The surface this binder covers is a patch of strands and flanking loops on the large ribosomal subunit protein bL21, from an unclassified Candidatus Dependentiae bacterium. Aromatic and aliphatic side chains lie there among polar and charged ones, and a helical, 65-residue minibinder meets them with its first two helices and the loop between.

The target sequence: MEYTEIPVFEKYALFQTGGKQYQAIPGKTVAIEKIEGEAGQELVFNEVLFRKNGENSFEIGQPFVKGAQIKASIVKQHKTAKVVVFKFKRRTKYRTKTGHRQKQTIIRITEI

The starting binder: SELREFVDIRISVLRRMREMGWSADTIRQVANTFLQQIRVKAGGDEEALREAKRYFLRELERILQ

This is the structural model for those sequences.
Amino acid sequence: MEYTEIPVFEKYALFQTGGKQYQAIPGKTVAIEKIEGEAGQELVFNEVLFRKNGENSFEIGQPFVKGAQIKASIVKQHKTAKVVVFKFKRRTKYRTKTGHRQKQTIIRITEI
Amino acid sequence: SELREFVDIRISVLRRMREMGWSADTIRQVANTFLQQIRVKAGGDEEALREAKRYFLRELERILQ
């Protein structure tokens, strides 16, 4: 097989949800801040910041690209690994242990 | 050249984003994707790629000052 089929993102977008920005590539998954919903549920994101649909086809939002939508489906609801932070290393009469798992929704981008 | 035009188009997009008030962080996100596209466009010509990357990064710095 000839190595001339180089992976190039001909199409991608940046979108915003929950105050955070994410890259959307058709067919790929992305972990976003949790949104309520079940696996298989369809989502539409209207806050599209930037969209590329061809080698030199660029759309820049002001602040959002008018009429653009990112379509996705929920793959699963997920929690990140628990992160334990110790404020004191020495053994004292008290210690603070913080554990935090961020809730994420894994989505698959279906259309940009 | 074809590679130079490819790079210049991308620089102009980043410059427009800056003029429109986009944050430096978001502009860098797009620029990183553009660097991958430039690598592919260079087609394995490492000298041309090196020159294009140097030029692109210099212009990006000017945009983000």

Every structure and outcome here is a computational prediction, untested by experiment. Each mutant is made from the best design so far, the incumbent, and compared with it. Replacements are always in the binder.

What does Phe34Thr+Val40Leu do to helix 2? Phe34 rests on the target's Phe58, and Val40 on its Ile6 and Val8. The mutant scores far below the incumbent and cannot be placed reliably on the target. Losing the aromatic contact is a plausible cause, though neither replacement is tested alone.

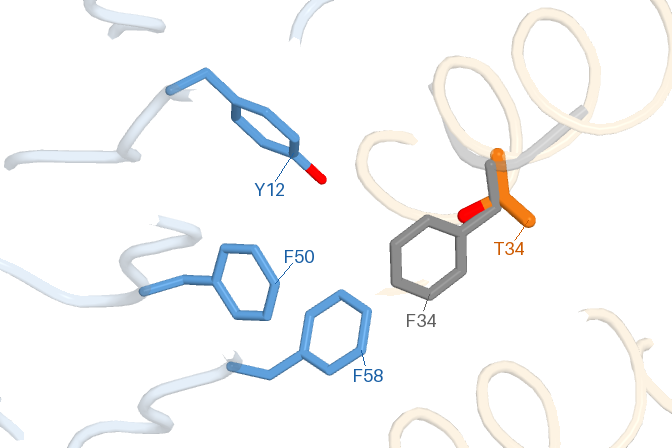
Phe34Thr laid onto the earlier pose, with the old side chain gray, the new one orange, and target residues Tyr12, Phe50 and Phe58 blue. Dashes in these pictures mark polar contacts in a single prediction; only those that persist from model to model count as bonds in the text.

How about Phe6Leu+Gln37Met? Phe6, in helix 1, touches the target's Glu55, while Gln37, in helix 2, meets target Lys52 and hydrogen-bonds to the backbone of target Phe9. The pair is predicted to weaken binding, and the binder's position becomes uncertain. Methionine cannot reproduce glutamine's hydrogen bond, which may contribute.

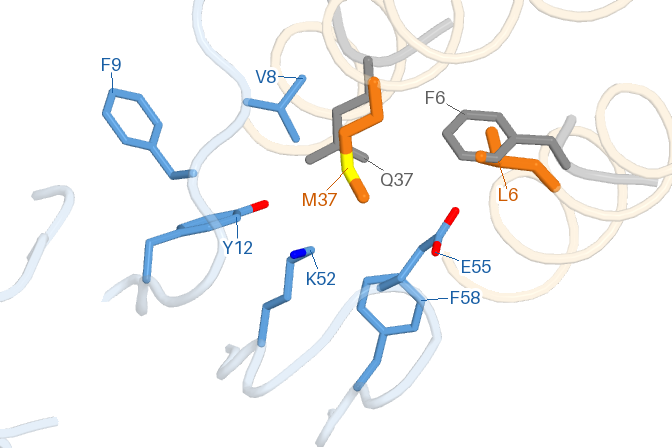
Gln37Met and Phe6Leu, with target residues including Phe9, Lys52 and Glu55.

What happens with Phe6Lys+Val40Ile? These replace the ring beside target Glu55 and the valine against target Ile6 and Val8. Predicted affinity is about unchanged, so the incumbent stays. Lys6 forms a salt bridge with Glu55 and Ile40 adds target Pro7, but the binder's Arg10 loses its hydrogen bonds. Gains and losses may cancel.

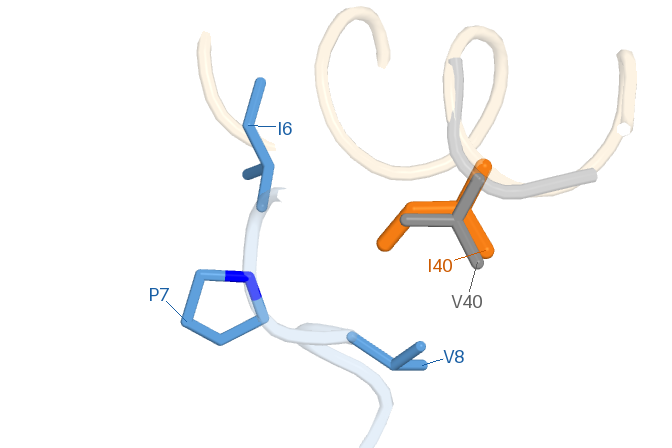
Val40Ile beside target Ile6, Pro7 and Val8.

Where does Trp22His+Lys41Glu land? Trp22, in the loop, lies against target Leu49, Ile60 and Gly61, hydrogen-bonding to the glycine's backbone. Lys41, in helix 2, forms a salt bridge with target Glu55. This mutant is expected to be a much weaker binder and has no dependable placement. Repulsion between Glu41 and Glu55 is one possible reason.

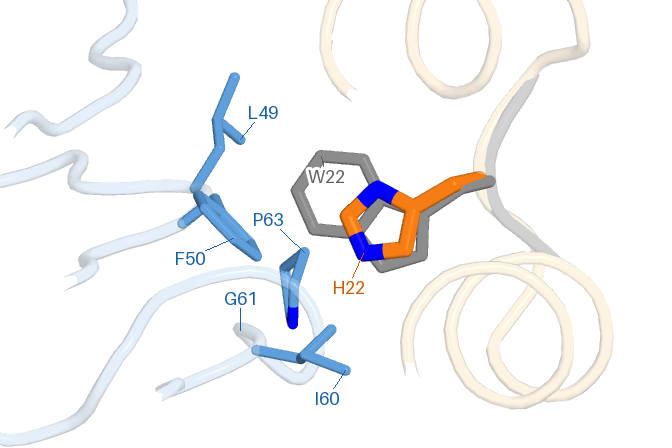
Trp22His laid onto the earlier pose, near target Leu49, Ile60 and Gly61.

And Arg10Glu+Lys41Arg? Arg10, in helix 1, sits near the target's like-charged Lys52, leans on its Phe58, and hydrogen-bonds to its Asn56 and Glu55 backbone. Lys41 pairs with that same Glu55. The replacements are expected to reduce affinity sharply. The modelled arrangement is unreliable, but glutamate probably cannot stand in for arginine as a hydrogen-bond donor.

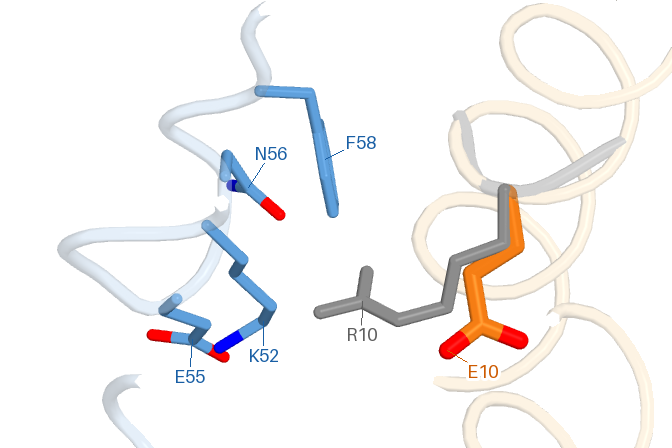
Arg10Glu laid onto the earlier pose, near target Lys52, Glu55, Asn56 and Phe58.

What comes of Met20Tyr+Trp22His? Met20, at the end of helix 1, touches target Ile60 and Gln62, and Trp22 covers target Leu49, Ile60 and Gly61. The mutant scores far above the incumbent and takes its place. Tyr20 keeps methionine's partners, His22 keeps the backbone hydrogen bond to Gly61, and the binder's Val13 and Thr33 gain, respectively, a contact with target Phe50 and a hydrogen bond to target Tyr12. A new ring at 20 with a smaller one at 22 may let the helices settle better, though the credit cannot be divided.

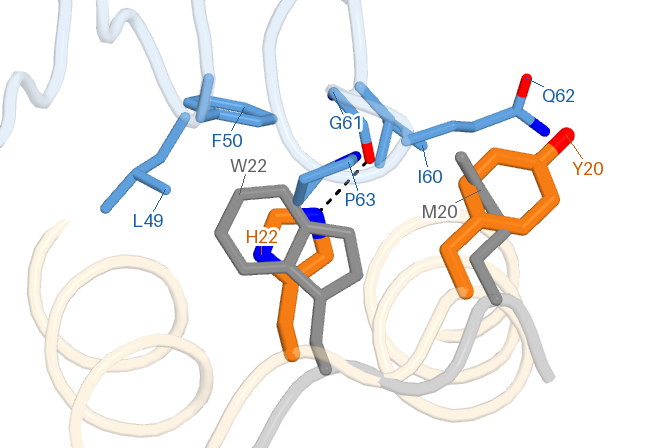
Met20Tyr and Trp22His, with target residues including Leu49, Ile60, Gly61 and Gln62.

How does Tyr20Phe+Arg39Val compare? Tyr20 lies on target Ile60 and Gln62, while Arg39, in helix 2, has no lasting target partner. The pair is predicted to weaken binding greatly. Phe20 keeps the same neighbours, Val39 gains none, and the binder's Arg16 slips off Ile60. These modest shifts do not explain so large a drop.

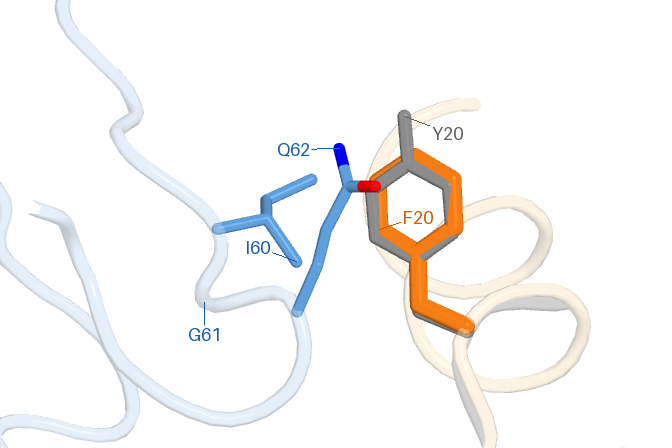
Tyr20Phe beside target Ile60, Gly61 and Gln62.

What does Gln29Trp change? In the incumbent, this helix 2 glutamine hydrogen-bonds to target Gln21. The replacement is expected to enhance affinity and is carried forward. Trp29 spreads over target Tyr12, Leu14 and Gln23, suggesting that broad coverage is worth more here than the hydrogen bond.

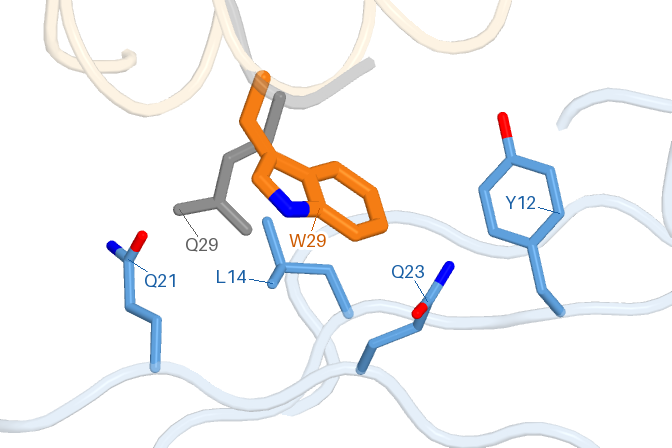
Gln29Trp among target Tyr12, Leu14, Gln21 and Gln23.

What about His22Glu+Phe34His? His22 nestles against target Leu49, Gly61 and Pro63, with its hydrogen bond to Gly61, and Phe34 meets target Phe50 and Phe58. The mutant scores far below the incumbent. The binder docks differently, with Glu22 reaching target Tyr12 and Lys52 and His34 only grazing Ile60. More polar side chains probably suit the original, largely hydrophobic sites poorly.

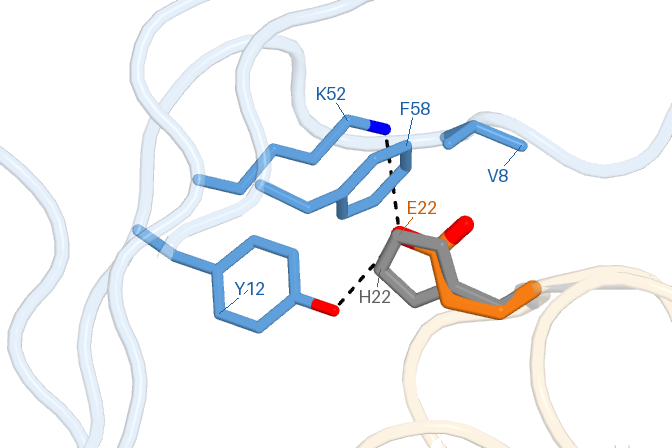
His22Glu with the old binder laid onto the new pose, near target Val8, Tyr12, Lys52 and Phe58.

How does Met17Ala+Thr33Asn fare? Met17, in helix 1, spans target Phe50 and Ile60, and Thr33, in helix 2, touches and hydrogen-bonds to target Tyr12. A much weaker binder is expected, with no trustworthy docking position. Alanine may leave a hydrophobic gap, although Asn33 could share the blame.

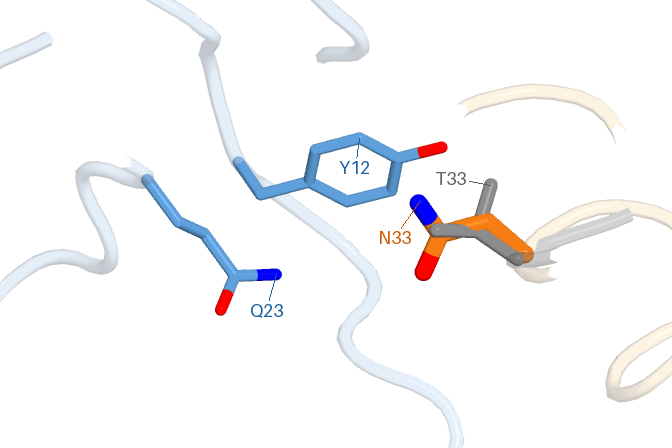
Thr33Asn laid onto the earlier pose, near target Tyr12 and Gln23.

What follows from Thr26Leu+Thr33Leu? These helix 2 threonines hydrogen-bond to target Gln21 and Tyr12, respectively. The pair is predicted to strengthen binding, and the mutant becomes the incumbent. Leu26 sits against target Leu14 and Leu49, and Leu33 against the ring of Tyr12. Burying nonpolar surface seems to outweigh hydrogen bonds that water could also supply.

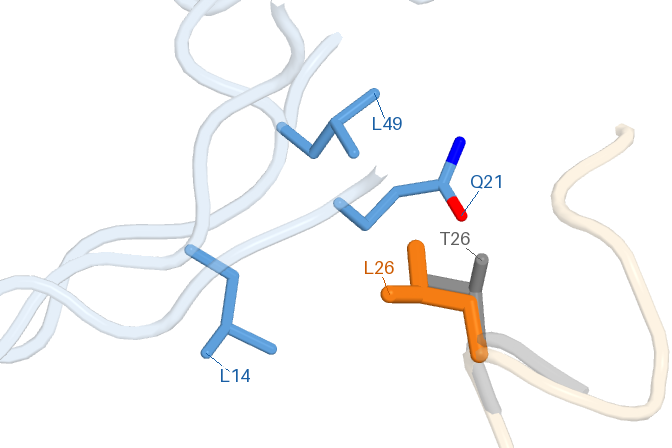
Thr26Leu beside target Leu14, Gln21 and Leu49.

What does Arg10Glu do alone? The arginine still rests on target Phe58 and hydrogen-bonds to target Asn56 and the Glu55 backbone. The mutant scores below the incumbent. Glu10 makes no persistent contact, probably because it is shorter, cannot donate those bonds and shares the charge of Glu55.

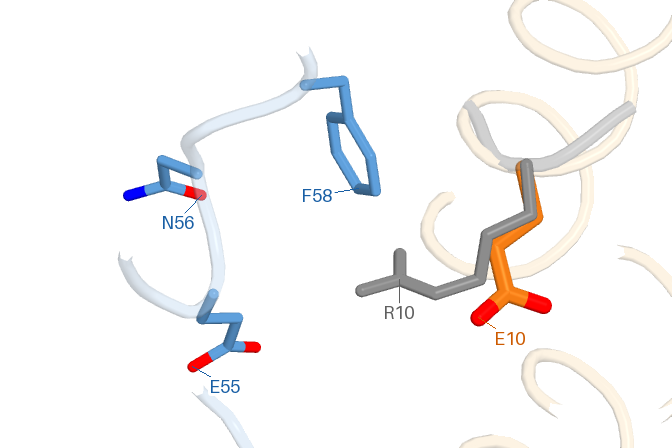
Arg10Glu near target Glu55, Asn56 and Phe58.

And Ile9Met? This helix 1 isoleucine only brushes target Asn56 and Phe58. The mutant scores about level with the incumbent and is not kept. Met9 engages both residues more fully, but the binder's Lys41 loses its salt bridge, perhaps offsetting the gain.

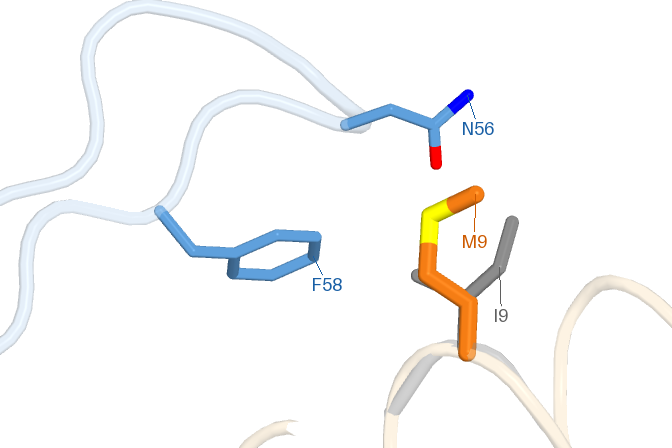
Ile9Met beside target Asn56 and Phe58.

What is the effect of Val13Phe? Val13, in helix 1, sits among target Phe50, Phe58 and Ile60. The replacement is expected to reduce affinity severely, and no convincing complex emerges. The likeliest reading is that a phenyl ring overfills a space that fits valine.

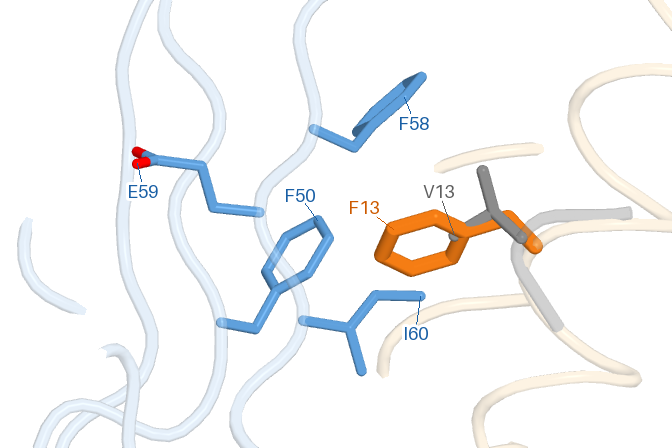
Val13Phe with target residues including Phe50, Phe58 and Ile60.

Where does Trp29Met+Glu47Arg fall? Trp29 now covers target Leu14, Gln21, Tyr22 and Gln23, while Glu47, in helix 3, has no regular target contact. The mutant is expected to be a weaker binder. Met29 retains only Leu14, and Arg47 finds no partner. Lost coverage at 29 is the more obvious explanation, though an indirect effect of the charge reversal remains possible.

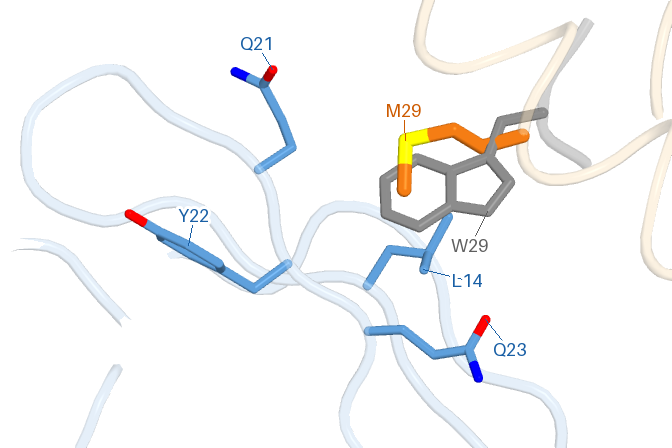
Trp29Met beside target Leu14, Gln21, Tyr22 and Gln23.

How does His22Phe+Leu26Arg turn out? His22 hydrogen-bonds to the backbone of target Gly61, and Leu26 touches target Leu14 and Leu49. The pair is predicted to weaken binding by a wide margin. Phe22 shifts onto target Leu14, Leu49, Phe50 and Ile60, while Arg26 hydrogen-bonds to target Gln21. These contacts may not repay losing the backbone bond and putting a charge beside Leu14.

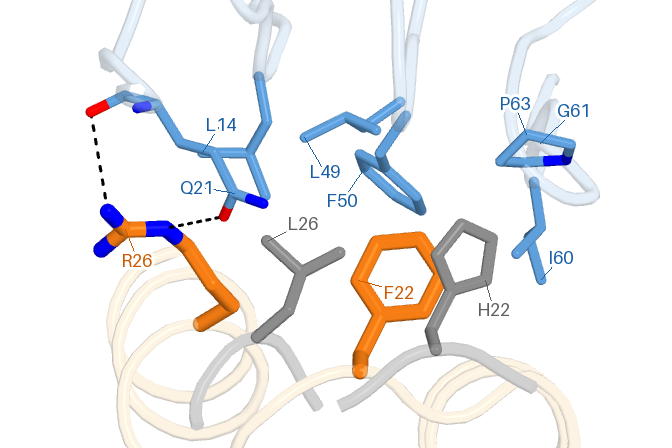
His22Phe and Leu26Arg, with target residues including Leu14, Gln21, Leu49 and Gly61.

What happens with Gln36Asn? This helix 2 glutamine touches target Ile6. Predicted binding holds about steady, and the incumbent remains. Asn36 reaches the same isoleucine, so the extra length appears to matter little.

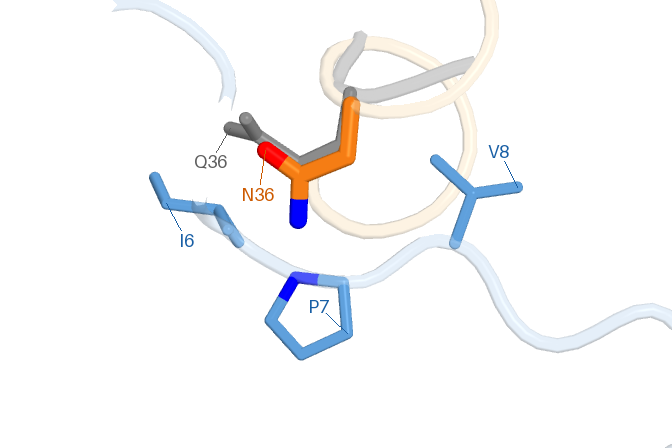
Gln36Asn beside target Ile6, Pro7 and Val8.

What about Met17Trp+Lys41Asn? Met17 lies against target Phe50 and Ile60, and Lys41 pairs with target Glu55. The mutant scores far below the incumbent, and its placement is unresolved. Tryptophan may crowd the site and asparagine cannot form the salt bridge, but their effects are not separated.

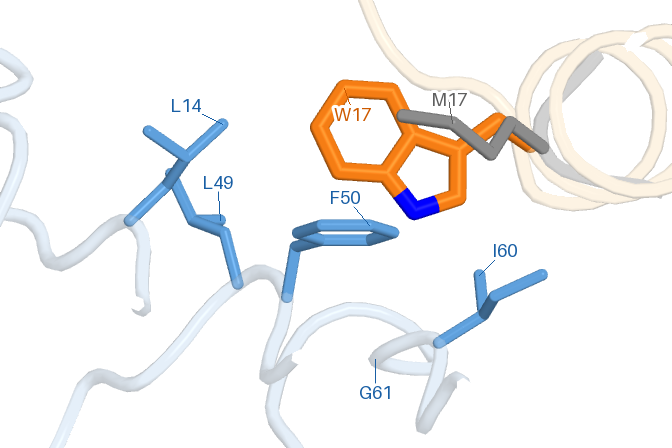
Met17Trp with target residues including Leu49, Phe50 and Ile60.

The best design overall is therefore the starting binder with Met20Tyr+Trp22His+Thr26Leu+Gln29Trp+Thr33Leu, and it is expected to be a much stronger binder than the start.

Its sequence: SELREFVDIRISVLRRMREYGHSADLIRWVANLFLQQIRVKAGGDEEALREAKRYFLRELERILQ

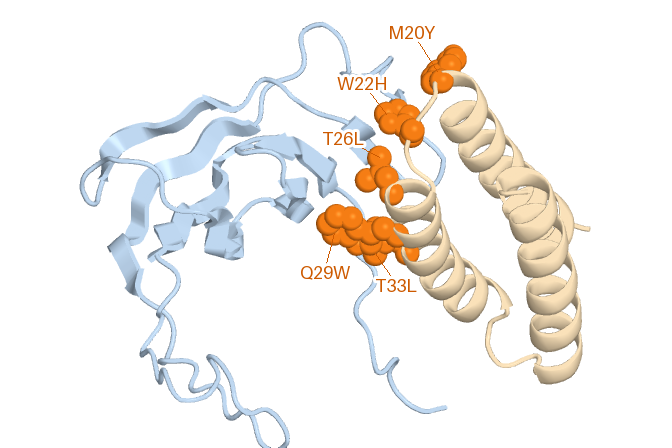
The whole final complex, with the target pale blue, the binder pale orange, and side chains that differ from the start as orange spheres.

Against this target, the predictions favor a closely fitted hydrophobic centre: binder Val13, Met17, Val30 and Phe34 over target Phe50, Phe58 and Ile60. Beside it they favor wider coverage from helix 2, with tryptophan at 29 across target Leu14 and Gln21 to Gln23, and leucines at 26 and 33, tested together, against target Leu14, Leu49 and Tyr12.

At the edges, the favored design pairs tyrosine at 20, on target Ile60 and Gln62, with histidine at 22, a compact ring that hydrogen-bonds to the target's Gly61 backbone. It also keeps arginine at 10 as a donor to the target's Glu55 and Asn56 loop. Binder Lys41 complements Glu55, although one mutant loses that bridge at no net cost. Positions 6, 9, 36 and 40 each tolerate at least one alternative.

The clearest things to avoid are a bulky ring at 13 and an acid at 10. Paired replacements also suggest, less firmly, avoiding large size changes at 17, polar residues at 34, a charge at 26, a slimmer side chain at 29, and anything at 22 that gives up the backbone hydrogen bond.